Sequence changes in a minibinder against a MarR family protein

The target is a MarR family protein, a member of a family of DNA-binding transcription regulators.

Target sequence: MTPAEHSAPPGERAAGSWTFLSNHAHVLLCLASDPDQTLPVIAERVGITSRAVQLILVDLIDGGYVVRTRNGRRNHYEVNSDGHLRHPLEAHHSIADLIAALGLAEPGEPPPRGS

Starting binder sequence: SDDIEERYDQAERIAEEAPRNPEEGYREAVEALAEFVEEYERLRRRGDRRDAIVLGVVIDILYDVIEELERRS

Structure prediction before any mutation:
């Protein structure tokens, strides 16, 4: 009997390896560390295309998690830390909680130990 | 919408090509910016919230191009 061909052995590294956080979270954490980044800079840091960053940024702005403003001629994407996470499993947590646990480290600092 | 997605493609092409032909890149970016700002205002007035957000981010790409080229002139 032939099993489904989409099945992969445990431990095989697929081309699209996974991470614990979504790219929405990655983009948001980048912006929390520096709200003045351009789309290509964020894309390089997250490891996705600039178009993917644009679509994520639109989702974050539409959801009220990011506020787009202008500082003179530069755009400014500031994170609104008061919003709650979207999935029911973690909706009792705020974006502030997410940033506190998983905020990007300064160069040379050890990762924080969250509780 | 499909029309707004084409705006992203246009802005990205302008940004990608501007370093090779800065004078033309600047002109194209300024022209596209003027058009996209008018469209943005129309979308806001109509209440097309998500499309306006998309176009706002596209406009930011054009501002980045213009700022970079002006700093180099």
């Amino acid at each position: 009997m032939t099993p489904a061909e989409h099945s992969a052995p445990p431990g095989e590294r697929a081309a699209g390896s996974w991470t614990f956080l979504s790219n929405h979270a990655h983009v948001l954490l980048c912006l929390a560390s520096d709200p003045d980044q351009t789309l290509p800079v964020i894309a390089e840091r997250v490891g996705i295309t600039s178009r993917a960053v644009q679509l994520i940024l639109v989702d974050l702005i539409d959801g009220g998690y990011v506020v787009r403003t202008r500082n003179g001629r530069r755009n400014h994407y500031e994170v609104n830390s008061d919003g709650h996470l979207r999935h029911p499993l973690e909706a009792h947590h705020s974006i502030a909680d997410l940033i506190a646990a998983l905020g990007l480290a300064e160069p040379g600092e050890p990762p924080p130990r969250g509780s | 919408s499909d029309d707004i997605e084409e705006r992203y493609d246009q802005a990205e092409r302008i940004a990608e090509e501007a370093p090779r032909n800065p004078e033309e890149g600047y002109r194209e970016a300024v022209e596209a910016l003027a058009e996209f700002v008018e469209e943005y205002e129309r979308l806001r007035r109509r209440g097309d919230r998500r499309d306006a957000i998309v176009l706002g981010v596209v406009i930011d790409i054009l501002y980045d191009v213009i700022e970079e080229l002006e700093r180099r002139s």

Every structure described here is a computed model, and every reported effect on binding comes from a computational interface score rather than an experiment.

The first candidate carries G56R+D60Y, both on the binder's third helix. In the parent, which is here the starting design, the backbone of G56 hydrogen-bonds to target R68. D60 forms a salt bridge with R68, packs against R68 and N75, and hydrogen-bonds to Y77. For this binder, G56R+D60Y is predicted to hinder binding severely, and the parent stands. The model no longer places the binder with confidence, so there are no new contacts to read. A likely reason is charge: the pair removes an acid and adds a base beside a basic strand of the target. Which change costs more cannot be told.

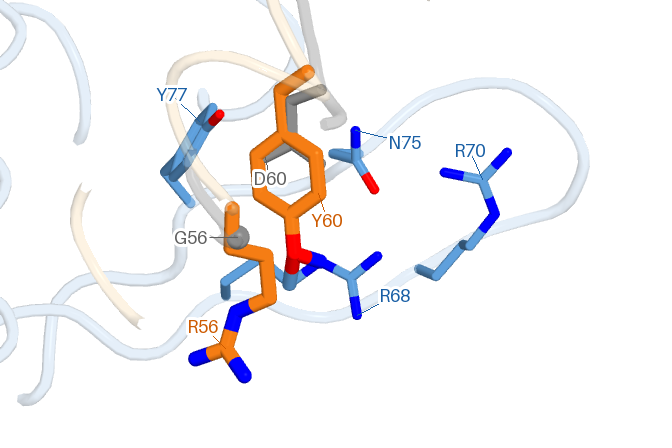
Close-up of G56R and D60Y, with the old side chains in gray, the new ones in orange and target residues R68, R70, N75 and Y77 in blue. The close-ups each come from a single predicted structure, whose polar contacts are dashed; the text counts only contacts that most of the models share.

The second candidate is E12D+I66L. E12, on the first helix, makes only slight contact with target S50, and I66, on the third, only grazes R73. When E12D+I66L is applied, contact with the target is predicted to persist at about the same strength, so the parent is kept. D12 now forms a salt bridge with R51, while L66 still only grazes R73. Around them, Y8 gives up a hydrogen bond to the backbone of R51 but packs on L55, and V57 trades L39 for V58. These gains and losses may roughly cancel.

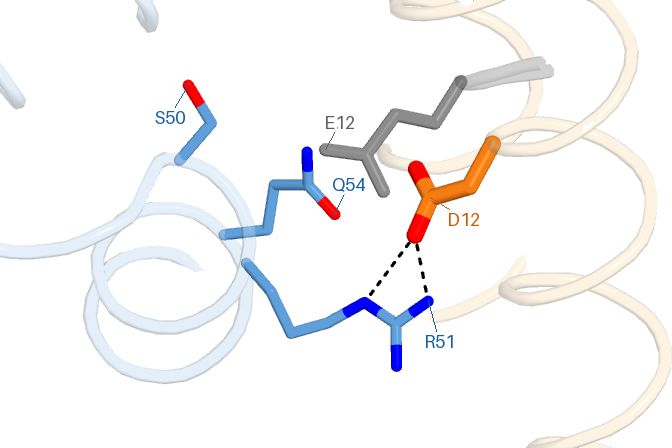
Close-up of E12D, with target residues S50, R51 and Q54.

The third candidate, I53Y+D64S, also alters the third helix. I53 packs into a largely greasy patch formed by target V58, I61 and D62, and D64 lies at the margin, hardly touching T38 and N75. Grafting I53Y+D64S onto the parent is predicted to loosen its grip on the target greatly, and neither change is carried forward. The binder settles into a different pose, in which Y53 hydrogen-bonds to R74 and S64 packs on R68. Tyrosine is bulkier and more polar than isoleucine, so it probably suits the patch poorly, though the share owed to D64S is unknown.

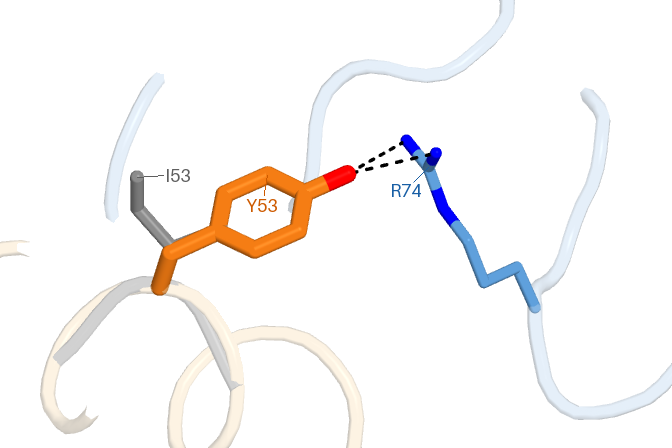
Close-up of I53Y, with the old binder laid onto the new pose and target residue R74 drawn.

I53L tests the same position with a milder change, again starting from I53 packed on V58, I61 and D62. Once I53L is introduced, the interaction between this binder and the target is predicted to weaken, though less drastically than with the previous pair. The parent is unchanged. L53 still packs on I61 and D62 but no longer on V58, and the backbone of V54 gains a hydrogen bond to Q54. The lost contact with V58 may account for the cost, since leucine is as greasy as isoleucine and differs mainly in shape.

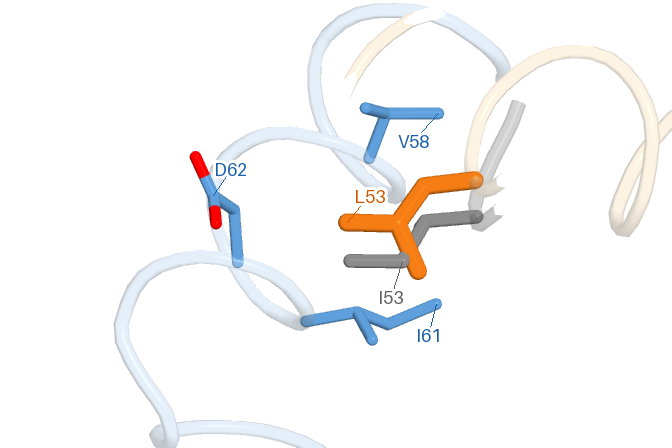
Close-up of I53L, with target residues V58, I61 and D62.

The candidate V54N+I61D places polar side chains at two greasy positions of the third helix. V54 packs on target V58, and I61 packs on L39. Taken together, V54N+I61D appears to be binding-neutral in the model, and the parent is retained. N54 keeps its contact with V58 and adds a hydrogen bond to R51, while D61 exchanges L39 for a hydrogen bond to Q54. Elsewhere, V57 also leaves L39, and Y8 loses its hydrogen bond to the backbone of R51. The new polar contacts may compensate for the packing that disappears.

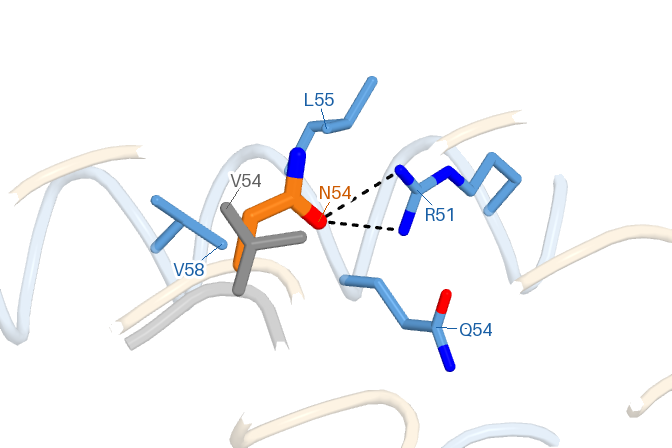
Close-up of V54N, with target residues R51, Q54, L55 and V58.

D60Y returns in the candidate D60Y+E67V, which removes two acids from the third helix. D60 has the contacts already described with R68, N75 and Y77, and E67 packs on R74 and forms a salt bridge with it. Taken alone, the D60Y+E67V variant may well bind the target much less tightly than the parent, according to the prediction, and is set aside. Once more the model offers no pose to trust. Both acids face arginines, so the loss of opposite charge is a plausible reason, but the two changes cannot be separated.

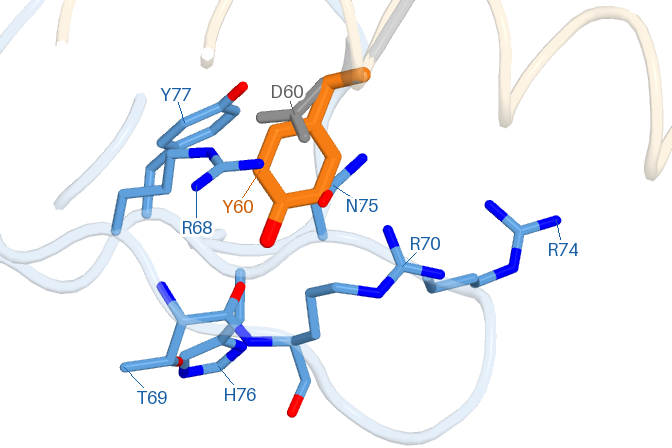
Close-up of D60Y, with the variant laid onto the earlier design's pose and target residues R68, T69, R70, R74, N75, H76 and Y77.

E67D tests position 67 by itself, shortening the side chain that bridges to R74 while keeping its charge. For this binder, E67D is predicted to be binding-neutral, and the parent goes on unaltered. D67 is left with only light contact to R73 and R74, and the salt bridge is gone. The model therefore seems to tolerate losing this one pairing, perhaps because an acid still lies near the two arginines.

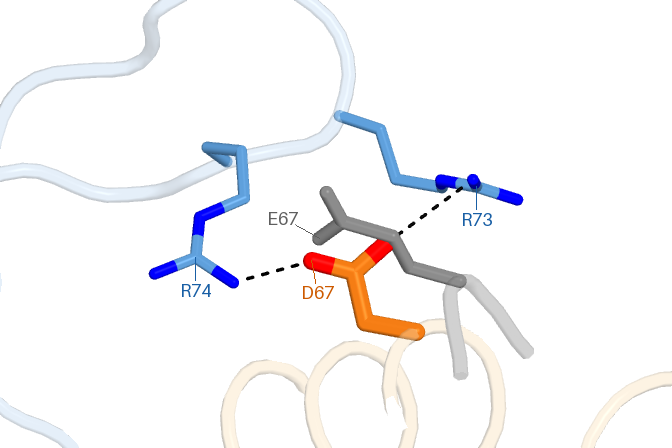
Close-up of E67D, with target residues R73 and R74.

R49Q takes a positive charge from the third helix. R49 forms a salt bridge with target D62 and hydrogen-bonds to that residue's backbone. When R49Q is applied, contact with the target should, by the model's estimate, persist about unchanged, and the parent remains as it was. Q49 hardly touches D62. The neighboring R50 also forms salt bridges with D59 and D62, which may be why the loss of R49 costs so little.

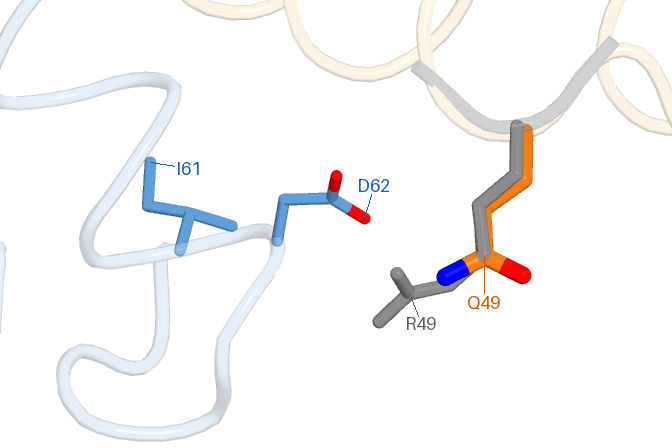
Close-up of R49Q, with target residues I61 and D62.

V54T replaces a greasy side chain with one of similar size that carries a hydroxyl group. V54 packs on target V58 and has no other listed contact. Grafting V54T onto the parent is predicted to improve its grip on the target, and the change is carried forward, so T54 belongs to the parent from here on. T54 packs on V58 just as valine did. The contacts do not explain the gain.

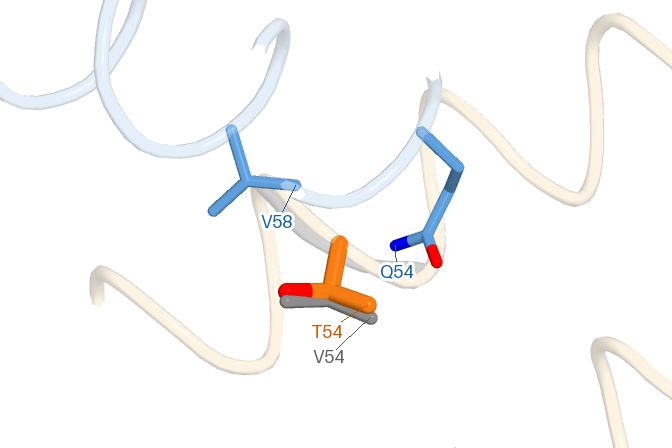
Close-up of V54T, with target residues Q54 and V58.

D60E+Y63L is built on this new parent. D60 keeps its ties to R68, N75 and Y77, and Y63, a turn further along the helix, packs on R70 and R73. Once D60E+Y63L is introduced, the interaction between this binder and the target is predicted to weaken greatly, and the parent keeps D60 and Y63. E60 packs on N75 alone, L63 only brushes R70 and R73, and the backbone hydrogen bond from G56 to R68 is lost. Glutamate has the same charge as aspartate but is longer, so the site may be sensitive to length as well as charge. Y63L may contribute too.

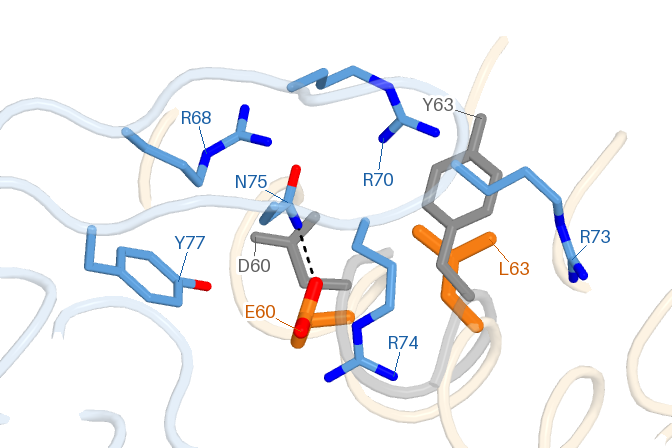
Close-up of D60E and Y63L, with target residues R68, R70, R73, R74, N75 and Y77.

I53L+I61Y brings I53L back, now with a partner and alongside T54. I53 packs on V58, I61 and D62, and I61 of the binder packs on L39. Taken together, I53L+I61Y appears to favor binding in the model, and both changes join the parent. L53 keeps all three contacts this time, and Y61 reaches L39, P40, S50 and Q54. On the first helix, D9 and E12 form salt bridges with R51, and Y8 packs on L55 but loses its hydrogen bond to the backbone of R51. R49 loses its salt bridge with D62, and V57 leaves L39. The large aromatic ring of Y61 probably helps by covering more of the target, but I61Y is not tested without I53L.

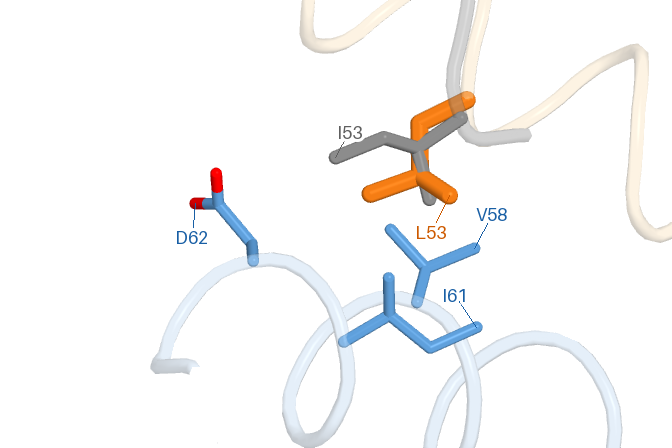
Close-up of I53L, with target residues V58, I61 and D62.

E12D+I66M revisits two positions in the new setting. E12 now forms a salt bridge with R51, and I66 still only grazes R73. Taken alone, the E12D+I66M variant may well bind the target as tightly as the parent, in the model's estimate, and the parent is left as it is. D12 keeps the salt bridge, and M66 touches R73 as lightly as isoleucine did. With the charge pairing intact and the other residue at the edge, little change is to be expected.

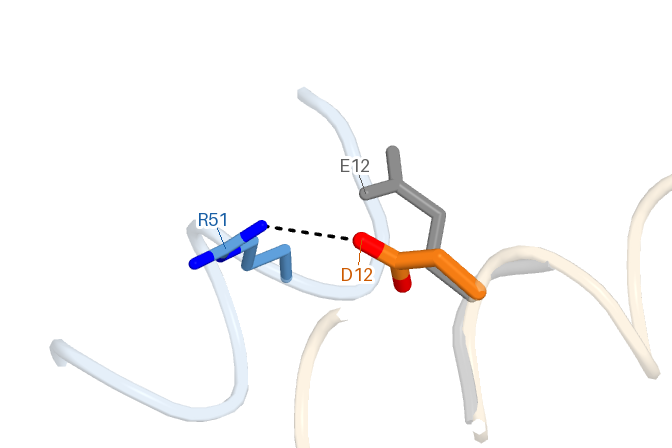
Close-up of E12D, with target residue R51.

D64Q removes a negative charge from the third helix. In the present parent D64 is better engaged than it was in the starting design: it packs on T38 and P40 and hydrogen-bonds to the backbone of L39. For this binder, D64Q is predicted to hinder binding, and D64 is retained. Q64 keeps the hydrogen bond and the contact with T38 but leaves P40, while D60 gains a hydrogen bond to N75. The lost contact with P40 may be part of the cost.

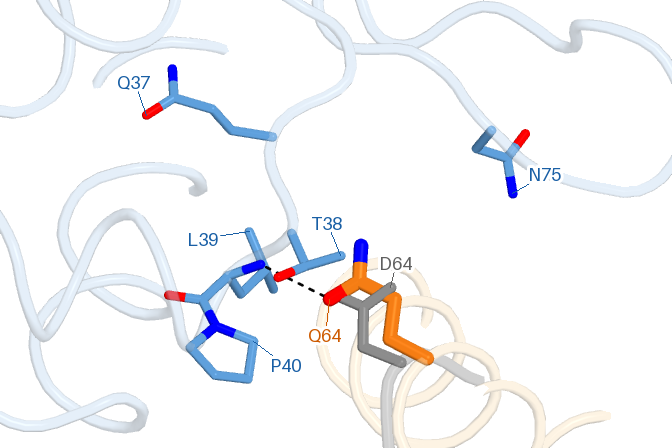
Close-up of D64Q, with target residues Q37, T38, L39, P40 and N75.

V57F+E67M places two larger or greasier side chains on the third helix. V57 packs on target Q54, L57 and V58, and E67 forms its salt bridge with R74. When V57F+E67M is applied, contact with the target is predicted to weaken sharply, and the parent stands. The model gives no reliable placement for the binder. Phenylalanine is much larger than valine and may not fit where V57 sits, but the lost charge at position 67 could matter as well.

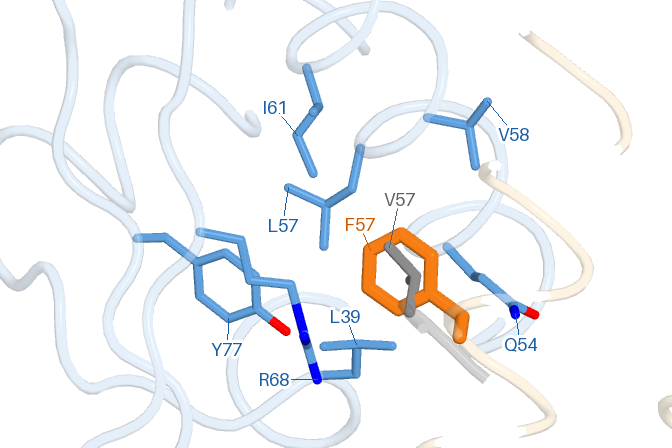
Close-up of V57F, with target residues L39, Q54, L57, V58, I61, R68 and Y77.

E12I exchanges the acid at position 12 for a greasy side chain. E12 forms a salt bridge with R51. Grafting E12I onto the parent is predicted to loosen its grip on the target greatly, so E12 stays. I12 packs on S50 and has no tie to R51. An uncharged side chain cannot pair with the arginine, which is the likely reason for the loss.

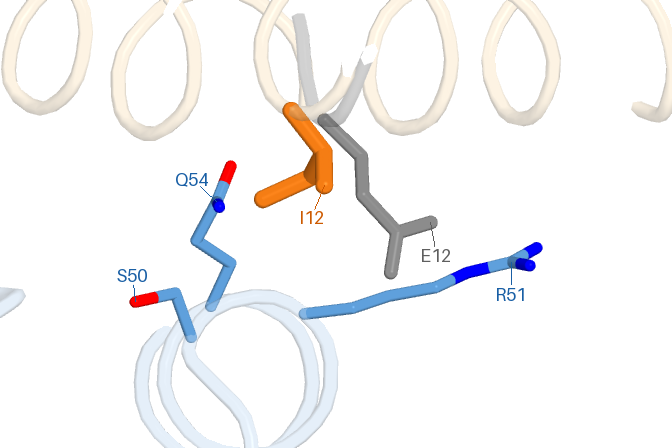
Close-up of E12I, with target residues S50, R51 and Q54.

E12D is then made without a partner, from the same salt bridge between E12 and R51. Once E12D is introduced, the interaction between this binder and the target is predicted to persist nearly unaltered, and the parent keeps its glutamate. D12 forms the same salt bridge. Aspartate is shorter but equally charged, which suggests that charge matters more than length here.

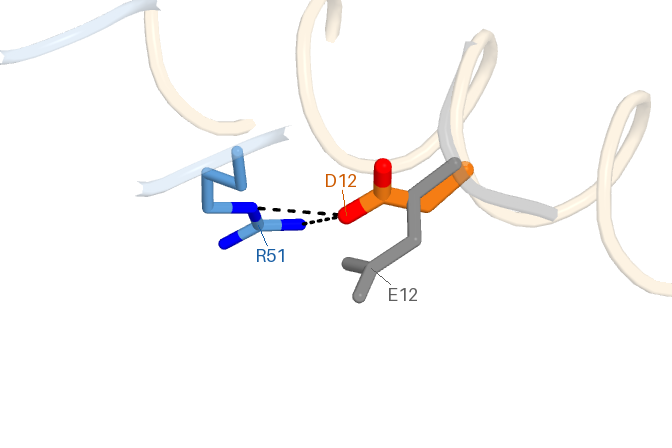
Close-up of E12D, with target residue R51.

Y8W+V57L changes one residue on each of the two contacting helices. Y8 packs on target R51, Q54 and L55, and V57 packs on Q54, L57 and V58. Taken together, Y8W+V57L appears to disfavor binding strongly in the model, and neither change is kept. W8 holds only Q54. The binder's new L57 packs on L57, V58, I61 and Y77 of the target, and D60 no longer packs on Y77. Both new side chains are larger than the old ones and may disturb a close fit, though their effects cannot be told apart.

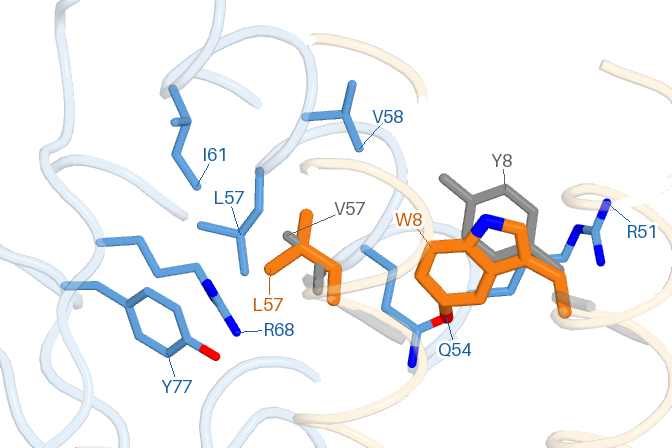
Close-up of Y8W and V57L, with target residues R51, Q54, L57, V58, I61, R68 and Y77.

The best design overall is therefore the parent carrying V54T, I53L and I61Y, and it is predicted to bind far better than the starting design.

Final binder sequence: SDDIEERYDQAERIAEEAPRNPEEGYREAVEALAEFVEEYERLRRRGDRRDALTLGVVIDYLYDVIEELERRS

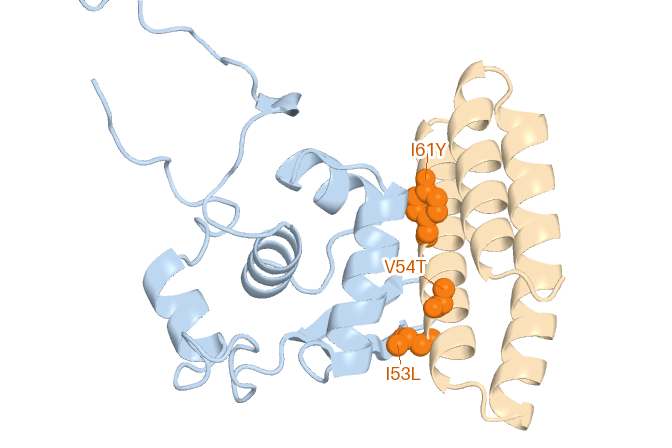
The whole final complex, with the target in pale blue, the binder in pale orange and the side chains that differ from the start as orange spheres.

The predictions favor a binder that answers this target's many arginines with acids and fills its greasy patches with side chains of fitting size. On the first helix, position 12 wants a negative charge facing R51: aspartate serves as well as glutamate, and isoleucine does not. E5 and D9 pair with the same arginine but are untested. On the third helix, D60 looks central, since it meets R68, R70, N75 and Y77. Each candidate that alters it fares far worse, though always with a second change present. The acid at 64 is worth keeping, whereas position 67 tolerates a shorter acid. Removing the charge at 67 is tried only in company, with poor results.

Among the greasy contacts, position 53 favors an aliphatic side chain against V58, I61 and D62. Leucine there is predicted to be a loss by itself in the starting design, yet it forms part of the successful pair with Y61. Position 61 seems to suit a broad aromatic ring over L39, P40, S50 and Q54, and position 54 prefers threonine to valine for reasons the contacts do not show. V57 and Y8 are best left alone on present evidence, because larger replacements appear only in candidates that fail in the model. R49 can lose its charge at little predicted cost while R50 remains. What to avoid, above all, is an uncharged side chain facing R51 at position 12 and, with less certainty, any change at D60 or added bulk at position 57.